# Design review: a minibinder for a DUF3168 domain-containing protein

## The starting interface

The target is a DUF3168 domain-containing protein: MFPYAPKVVRDYLAAQTGIRVSGDVPTNRPNPLITVSSVPIGPELEGVKQRILSKRRLIIQCWNTSEVTAGELAEQVRDLLLQAPYEHIGIRRVNIVGEPAKWNEPVTGSPRFQLTVDVLLRAT

The starting design is a 66-residue helical minibinder: HHMSEAEITDRLFSDFDAHLASLGRVATEADDDRFLDALAAEVPRYEDLADFILSGRLADFLRRWQ

In silico complex, binder last:
Amino acid sequence: MFPYAPKVVRDYLAAQTGIRVSGDVPTNRPNPLITVSSVPIGPELEGVKQRILSKRRLIIQCWNTSEVTAGELAEQVRDLLLQAPYEHIGIRRVNIVGEPAKWNEPVTGSPRFQLTVDVLLRAT
Amino acid sequence: HHMSEAEITDRLFSDFDAHLASLGRVATEADDDRFLDALAAEVPRYEDLADFILSGRLADFLRRWQ
């Protein structure tokens, strides 16, 4: 069985940053905030391999009060995710598939940066 | 007694990483892909992996690894 990747990553980022990390944006959105959600992807491994490792794609959004502070948070998160394989939390490898980019919330214009990562999970 | 999925994964990658370290190397993504492909060719059924590990065949397999 594989761990729930968004939970593994949320717990790790919360521990490393002390910042609130959630799956959904709370009603009274705090600043700073990190959100971690999954995107469906098809299986890339087959046969016996798919019981050993499994890939998950995650979307990570970093919110803050300004473009600069949201962007700095996104770069910090990127660096922390690249460190995750060395933290013994069930992640074999992390690949950045979408570099941090400004994606302000469309209704309010709130500063937000987004990155996309693939995490290669070890079976548990 | 069976190995859990976690124990199988831990043994596979612990032994693979240790072998590469003995050669002065750290596993890359390509190394992981090659390892899993070669392993799947050697042991097509997941149910046979525990015996492959415990019988010493994993150690023999890794000694051939470059």
């Amino acid at each position: 069985m594989f761990p729930y990747a968004p939970k593994v990553v949320r717990d790790y980022l919360a521990a490393q940053t002390g910042i609130r990390v959630s799956g959904d944006v709370p009603t009274n959105r705090p600043n700073p905030l990190i959100t971690v959600s999954s995107v469906p992807i098809g299986p890339e491994l087959e046969g016996v391999k798919q019981r050993i490792l499994s890939k998950r794609r995650l979307i990570i959004q970093c919110w803050n009060t300004s473009e600069v502070t949201a962007g700095e948070l996104a770069e910090q998160v990127r660096d922390l995710l690249l460190q995750a394989p060395y933290e013994h939390i069930g992640i074999r490898r992390v690949n950045i598939v979408g570099e941090p980019a400004k994606w302000n919330e469309p209704v309010t214009g709130s500063p937000r940066f987004q990155l996309t990562v693939d995490v290669l999970l070890r079976a548990t | 007694h069976h190995m859990s999925e976690a124990e199988i994964t831990d043994r596979l990658f612990s032994d693979f990483d240790a072998h590469l370290a003995s050669l002065g190397r750290v596993a890359t993504e390509a190394d992981d892909d090659r390892f899993l492909d070669a392993l799947a060719a050697e042991v097509p059924r997941y149910e046979d992996l525990a015996d492959f590990i415990l019988s010493g065949r994993l150690a023999d397999f890794l000694r051939r690894w470059q």

All structures and outcomes here are model predictions, untested by experiment.

The binder's L12, F13, L36, Y46 and L49 gather around a nonpolar target patch formed by V48, I52 and L53. Nearby, binder acids pair with target bases: E5 with R51, D10 with R122, D17 with R92, D32 with R92 and R93, and D37 with K49. The backbone of binder residues 27 and 28 hydrogen-bonds to the target's R93. All substitutions below are in the binder.

## The nonpolar patch and its rim

Trial 1 combines F13→E, E29→Q and Y46→D. Relative to the starting design, they make the predicted interaction much weaker. F13 packs against the target's I52, L53 and R92, and Y46 against V48 and R51. The variant has no reliable pose, plausibly because two acids replace rings on largely nonpolar surface.

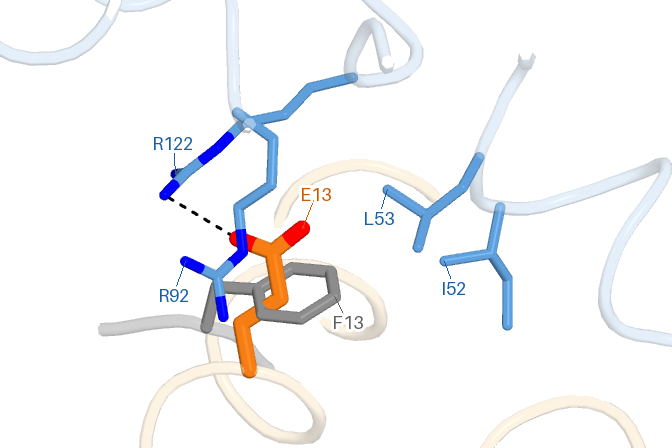
F13→E beside the target's I52, L53, R92 and R122, with the old side chain gray, the new one orange and target residues blue. Dashes in these pictures mark polar contacts in a single prediction; the text goes by what most predictions agree on, which may be fewer bonds.

Trial 2 brings D17→S, E29→D and Y46→K, a large step backward in predicted binding. Serine cannot keep D17's salt bridge to the target's R92, aspartate may fall short of N95, and lysine puts positive charge near R51. With no dependable pose, these causes remain guesses.

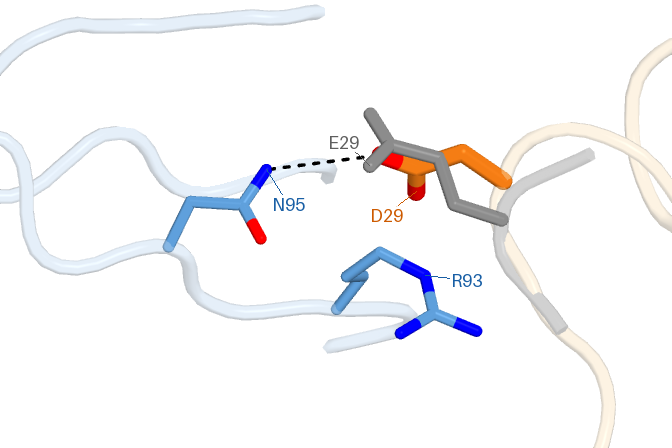
E29→D with the target's R93 and N95.

In trial 3, with F13→I and P44→I, the modelled interaction suffers. The variant cannot be placed with confidence. P44 only grazes the target's V48, so the likelier cause is that branched isoleucine covers I52 and L53 less well than a flat ring, though losing proline could also reshape the loop.

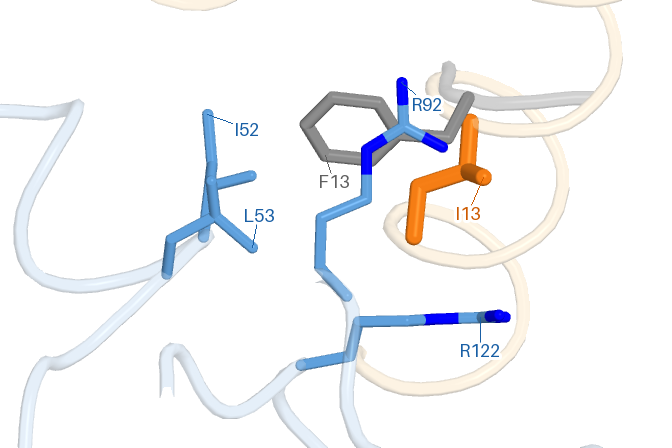
F13→I, overlaid on the earlier pose, near the target's I52, L53, R92 and R122.

Trial 4 incorporates L36→A, D37→L and Y46→G, which are predicted to reduce affinity. The pose becomes uncertain. Together they remove side chains that rest on the target's V48, K49, R51, I52 and L53, along with the acid that pairs with K49.

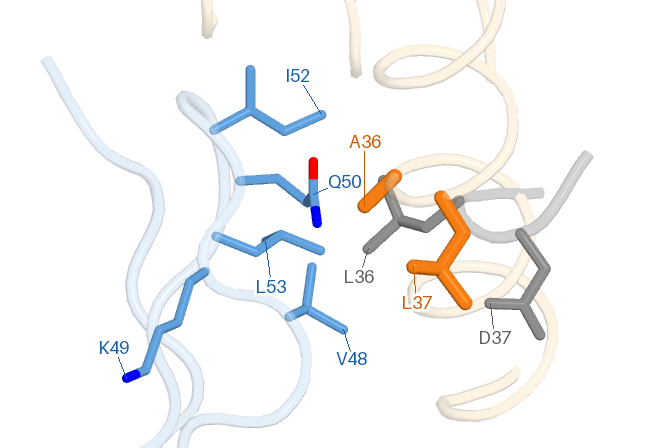
L36→A and D37→L beside the target's V48, K49, I52 and L53.

## Along the first and second helices

Trial 5 swaps in D33→M, leaving a stronger predicted binder. D33 has no lasting target contact, whereas methionine packs against the target's L120, and the binder's D32 adds packing against R92. A flexible nonpolar chain probably suits that leucine better than a short acid. This becomes the best design so far.

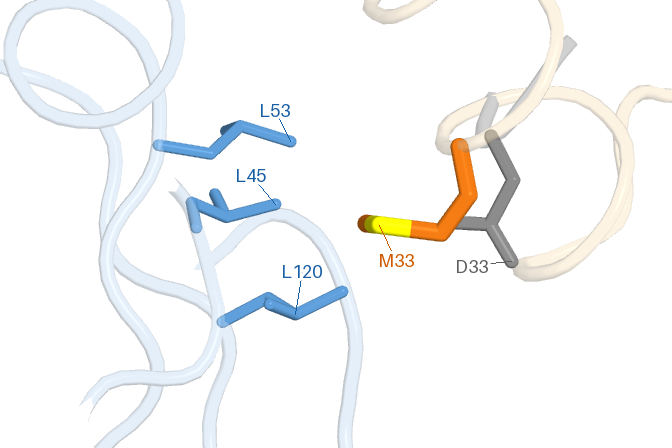
D33→M with the target's L45, L53 and L120.

Trial 6 introduces F13→W, and the result is a decline in predicted binding. The larger ring keeps the target's I52 and reaches R122 but leaves L53 and R92. The binder's D17 gains a salt bridge to R122, T9 moves from R122 to A123, and A27 gains a backbone hydrogen bond to R92, while E5 loses its bond to M1 and A6 loses T124. The binder seems to shift to accommodate the ring, and the substitution is dropped.

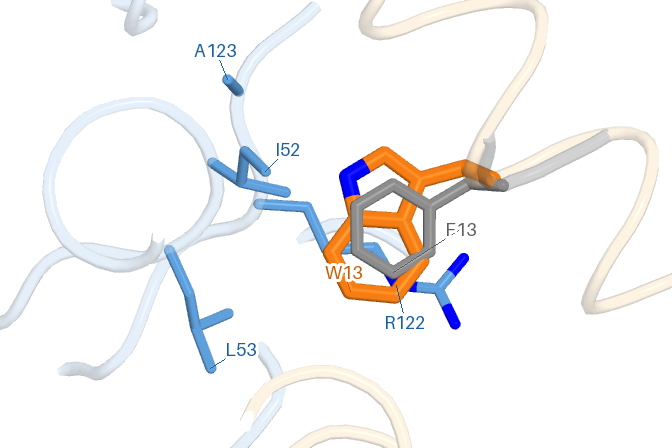
F13→W near the target's I52, L53, R122 and A123, with the old binder overlaid on the new pose.

Trial 7 pairs D10→E with D32→L. Relative to the best design so far, they make the computed interaction much weaker. No convincing pose emerges. Glutamate keeps the charge that pairs with the target's R122, but leucine cannot replace D32's salt bridges to R92 and R93, making it the likelier cause.

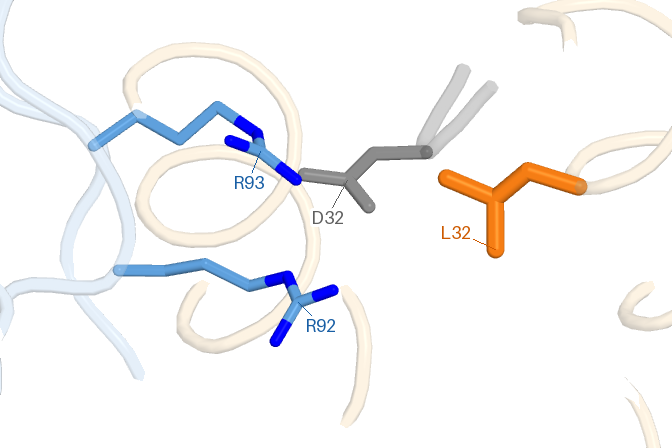
D32→L, superimposed on the earlier pose, with the target's R92 and R93.

Trial 8 makes F13→E and D37→Q, a major setback for predicted binding. The placement is unreliable. Glutamate would bring charge against the target's I52 and L53, a cost that nearby arginines may not repay, and glutamine gives up the salt bridge to K49.

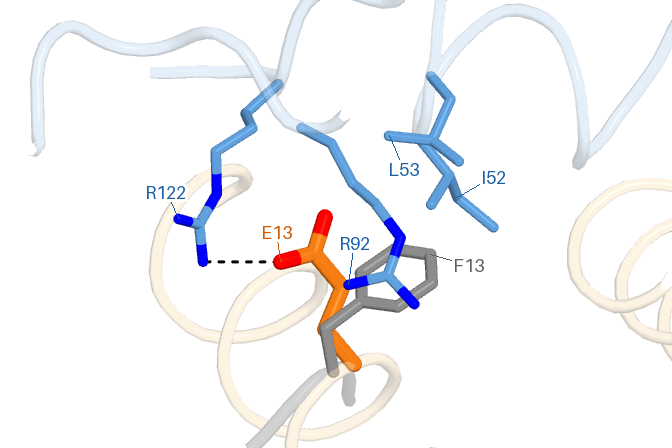
F13→E among the target's I52, L53, R92 and R122.

In trial 9, with F13→W, D17→A and L23→Q, the modelled interaction benefits. Tryptophan now keeps the target's I52, L53 and R92 while adding R122, and the binder's E5 picks up A123. This comes despite three lost contacts: binder D17 with target R92, E29 with K55, and M33 with L120. Neither A17 nor Q23 steadily touches the target.

Since tryptophan alone does worse, its companions evidently matter. Alanine, one turn along the helix, may give the ring room or remove a competing pull toward R122, but its effect is not separated from that of Q23. All three substitutions join M33 in the best design so far.

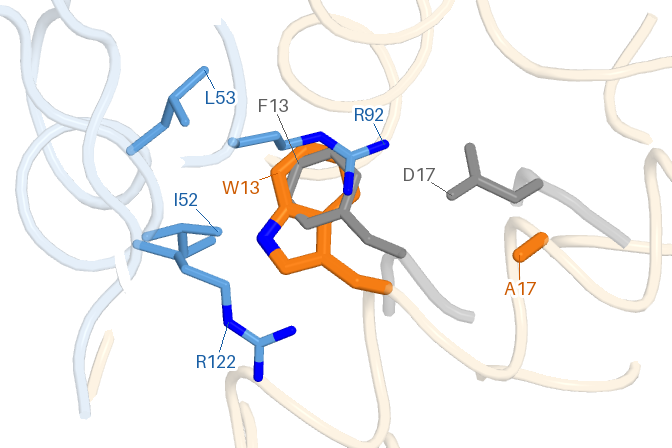
F13→W and D17→A with the target's I52, L53, R92 and R122.

Trial 10 incorporates W13→N and L39→S, which are expected to reduce affinity sharply. The variant finds no clear pose. Small, polar asparagine is unlikely to cover the target's I52 and L53 as tryptophan does. L39 only brushes I52, though it may also support the binder's core.

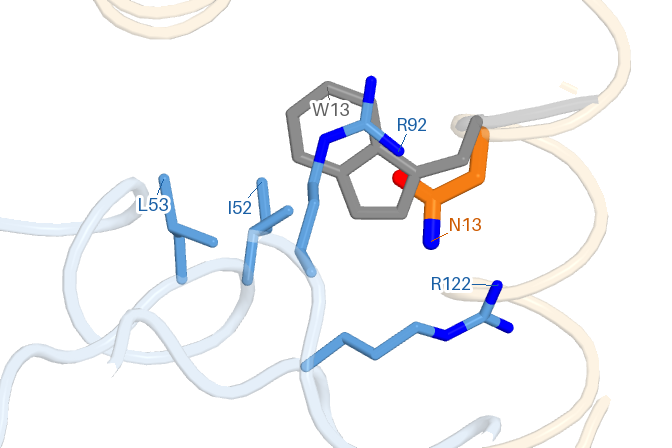
W13→N, placed on the earlier pose, near the target's I52, L53, R92 and R122.

Trial 11 swaps in E29→D and V43→L, leaving a far weaker predicted binder. E29 lies against the target's R93 and L120 and hydrogen-bonds to N95, while V43 scarcely meets V48. Aspartate keeps the charge but is one carbon shorter, so lost reach may explain the uncertain pose.

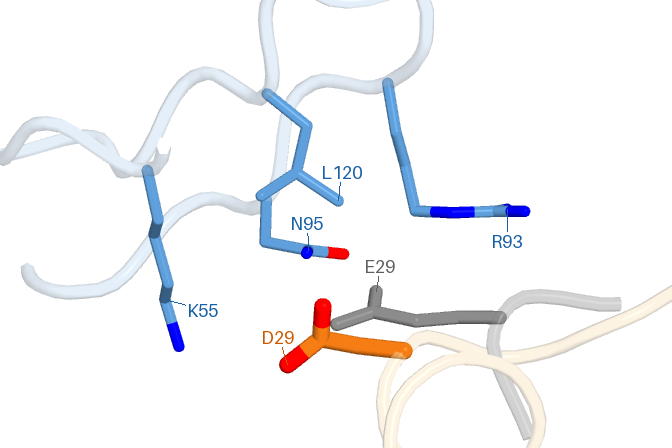
E29→D with the target's K55, R93, N95 and L120.

Trial 12 introduces A6→Q alone, and predicted binding declines steeply. Both alanine and glutamine pack against the target's T124, so the contacts do not explain the result. A longer polar chain may fit poorly there.

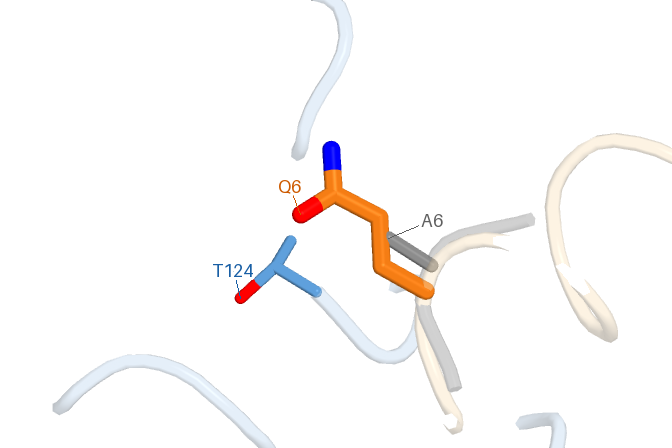
A6→Q beside the target's T124.

## The connecting loop and flanking helices

Trial 13 combines T28→S and Y46→L. Relative to the best design so far, they make the predicted interaction much weaker, and no trustworthy pose remains. T28 bonds to the target's R93 through its backbone, which serine could also do. Suspicion falls more on leucine, which lacks tyrosine's broad face for V48 and R51.

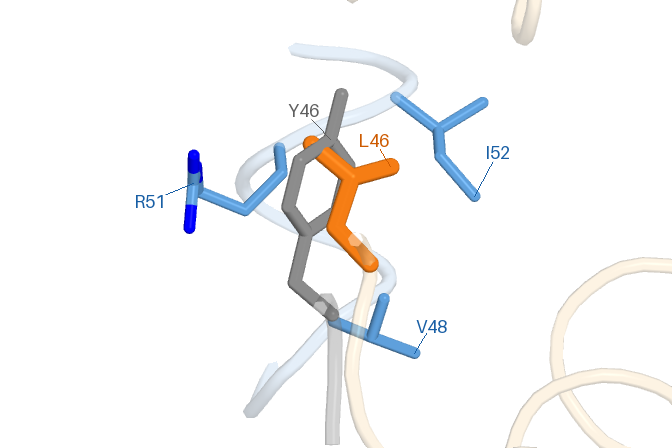
Y46→L with the target's V48, R51 and I52.

Trial 14 makes W13→F, D32→E and Y46→P, a large step backward in computed binding. The pose is unresolved. Phenylalanine serves in earlier designs, but glutamate may misplace the charge between the target's R92 and R93, and proline removes the ring against V48 and R51 and may disturb the binder's third helix.

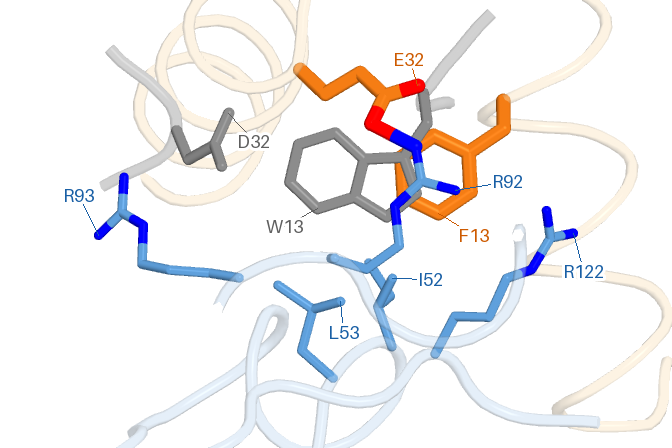
W13→F and D32→E with the target's I52, L53, R92, R93 and R122.

In trial 15, with L12→I and D32→Q, the modelled interaction suffers badly. The variant has no credible placement. Glutamine cannot form salt bridges to the target's R92 and R93, and isoleucine branches closer to the backbone, which may alter packing on I52.

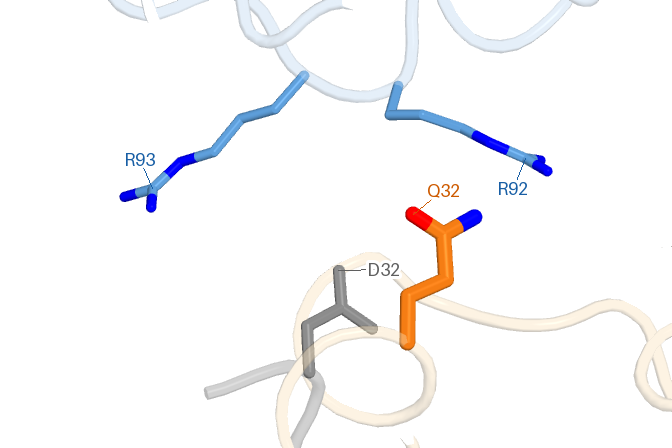
D32→Q beside the target's R92 and R93.

Trial 16 incorporates D32→N, L36→K and R45→V, which are predicted to reduce affinity greatly. The pose is again doubtful. Asparagine keeps aspartate's size without its charge, and lysine would put positive charge against the target's I52 and L53, next to K49. The binder's R45 has only marginal contact with V48.

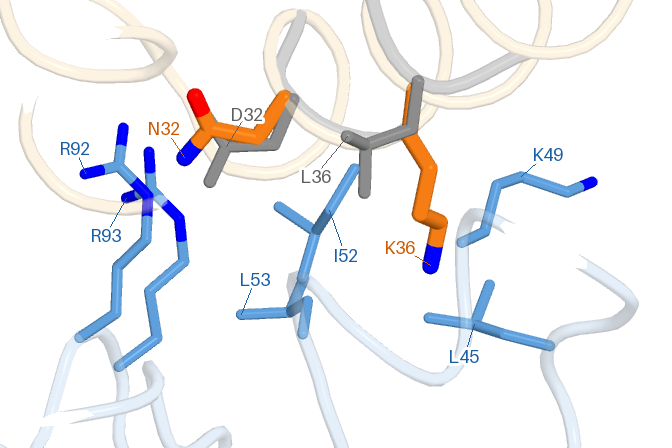
L36→K and D32→N, overlaid on the earlier pose, near the target's K49, I52, L53, R92 and R93.

Trial 17 swaps in T28→A and W65→Y, leaving a stronger predicted binder, and both are kept. Alanine retains the backbone hydrogen bond to the target's R93, and residue 65 has no steady target contact before or after. The binder's T9 gains packing and a hydrogen bond to the backbone of A123, while E5 loses its contact there. This suggests a subtle repositioning that cannot be credited to either substitution alone.

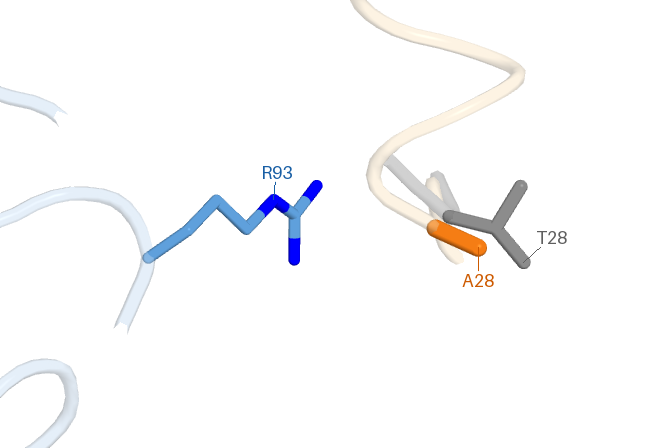
T28→A with the target's R93.

## What the target wants

The best design overall carries F13→W, D17→A, L23→Q, T28→A, D33→M and W65→Y: HHMSEAEITDRLWSDFAAHLASQGRVAAEADDMRFLDALAAEVPRYEDLADFILSGRLADFLRRYQ

Its predicted binding is far better than the starting design's, and its interface is modelled with confidence.

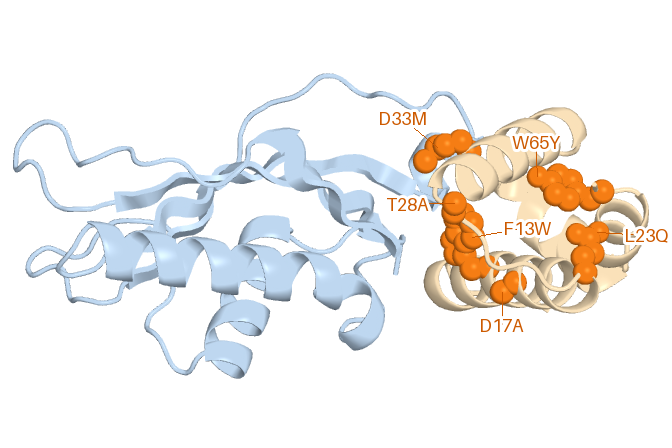
The final complex, target pale blue and binder pale orange, with side chains that differ from the start as orange spheres.

The predictions favor nonpolar cover for the target's V48, I52 and L53: an aromatic ring at binder position 13, tyrosine at 46, and leucines at 12, 36 and 49. Tryptophan at 13 is favored alongside A17 and Q23, but not alone. Methionine is preferred to aspartate at 33, although its contact with the target's L120 does not persist.

Around that patch, the favored designs keep binder acids against target bases: D32 for R92 and R93, D10 for R122, D37 for K49 and E5 for R51. The binder's E29 reaches the target's N95, and the loop at 27 and 28 holds R93 through its backbone. The salt bridge from position 17 can be given up.

The predictions disfavor glutamine in place of alanine at 6, charged or small polar residues over the nonpolar patch, and the replacements tried for E29, D32 and Y46. Only the first is tested alone, so the others are cautions drawn from combined substitutions.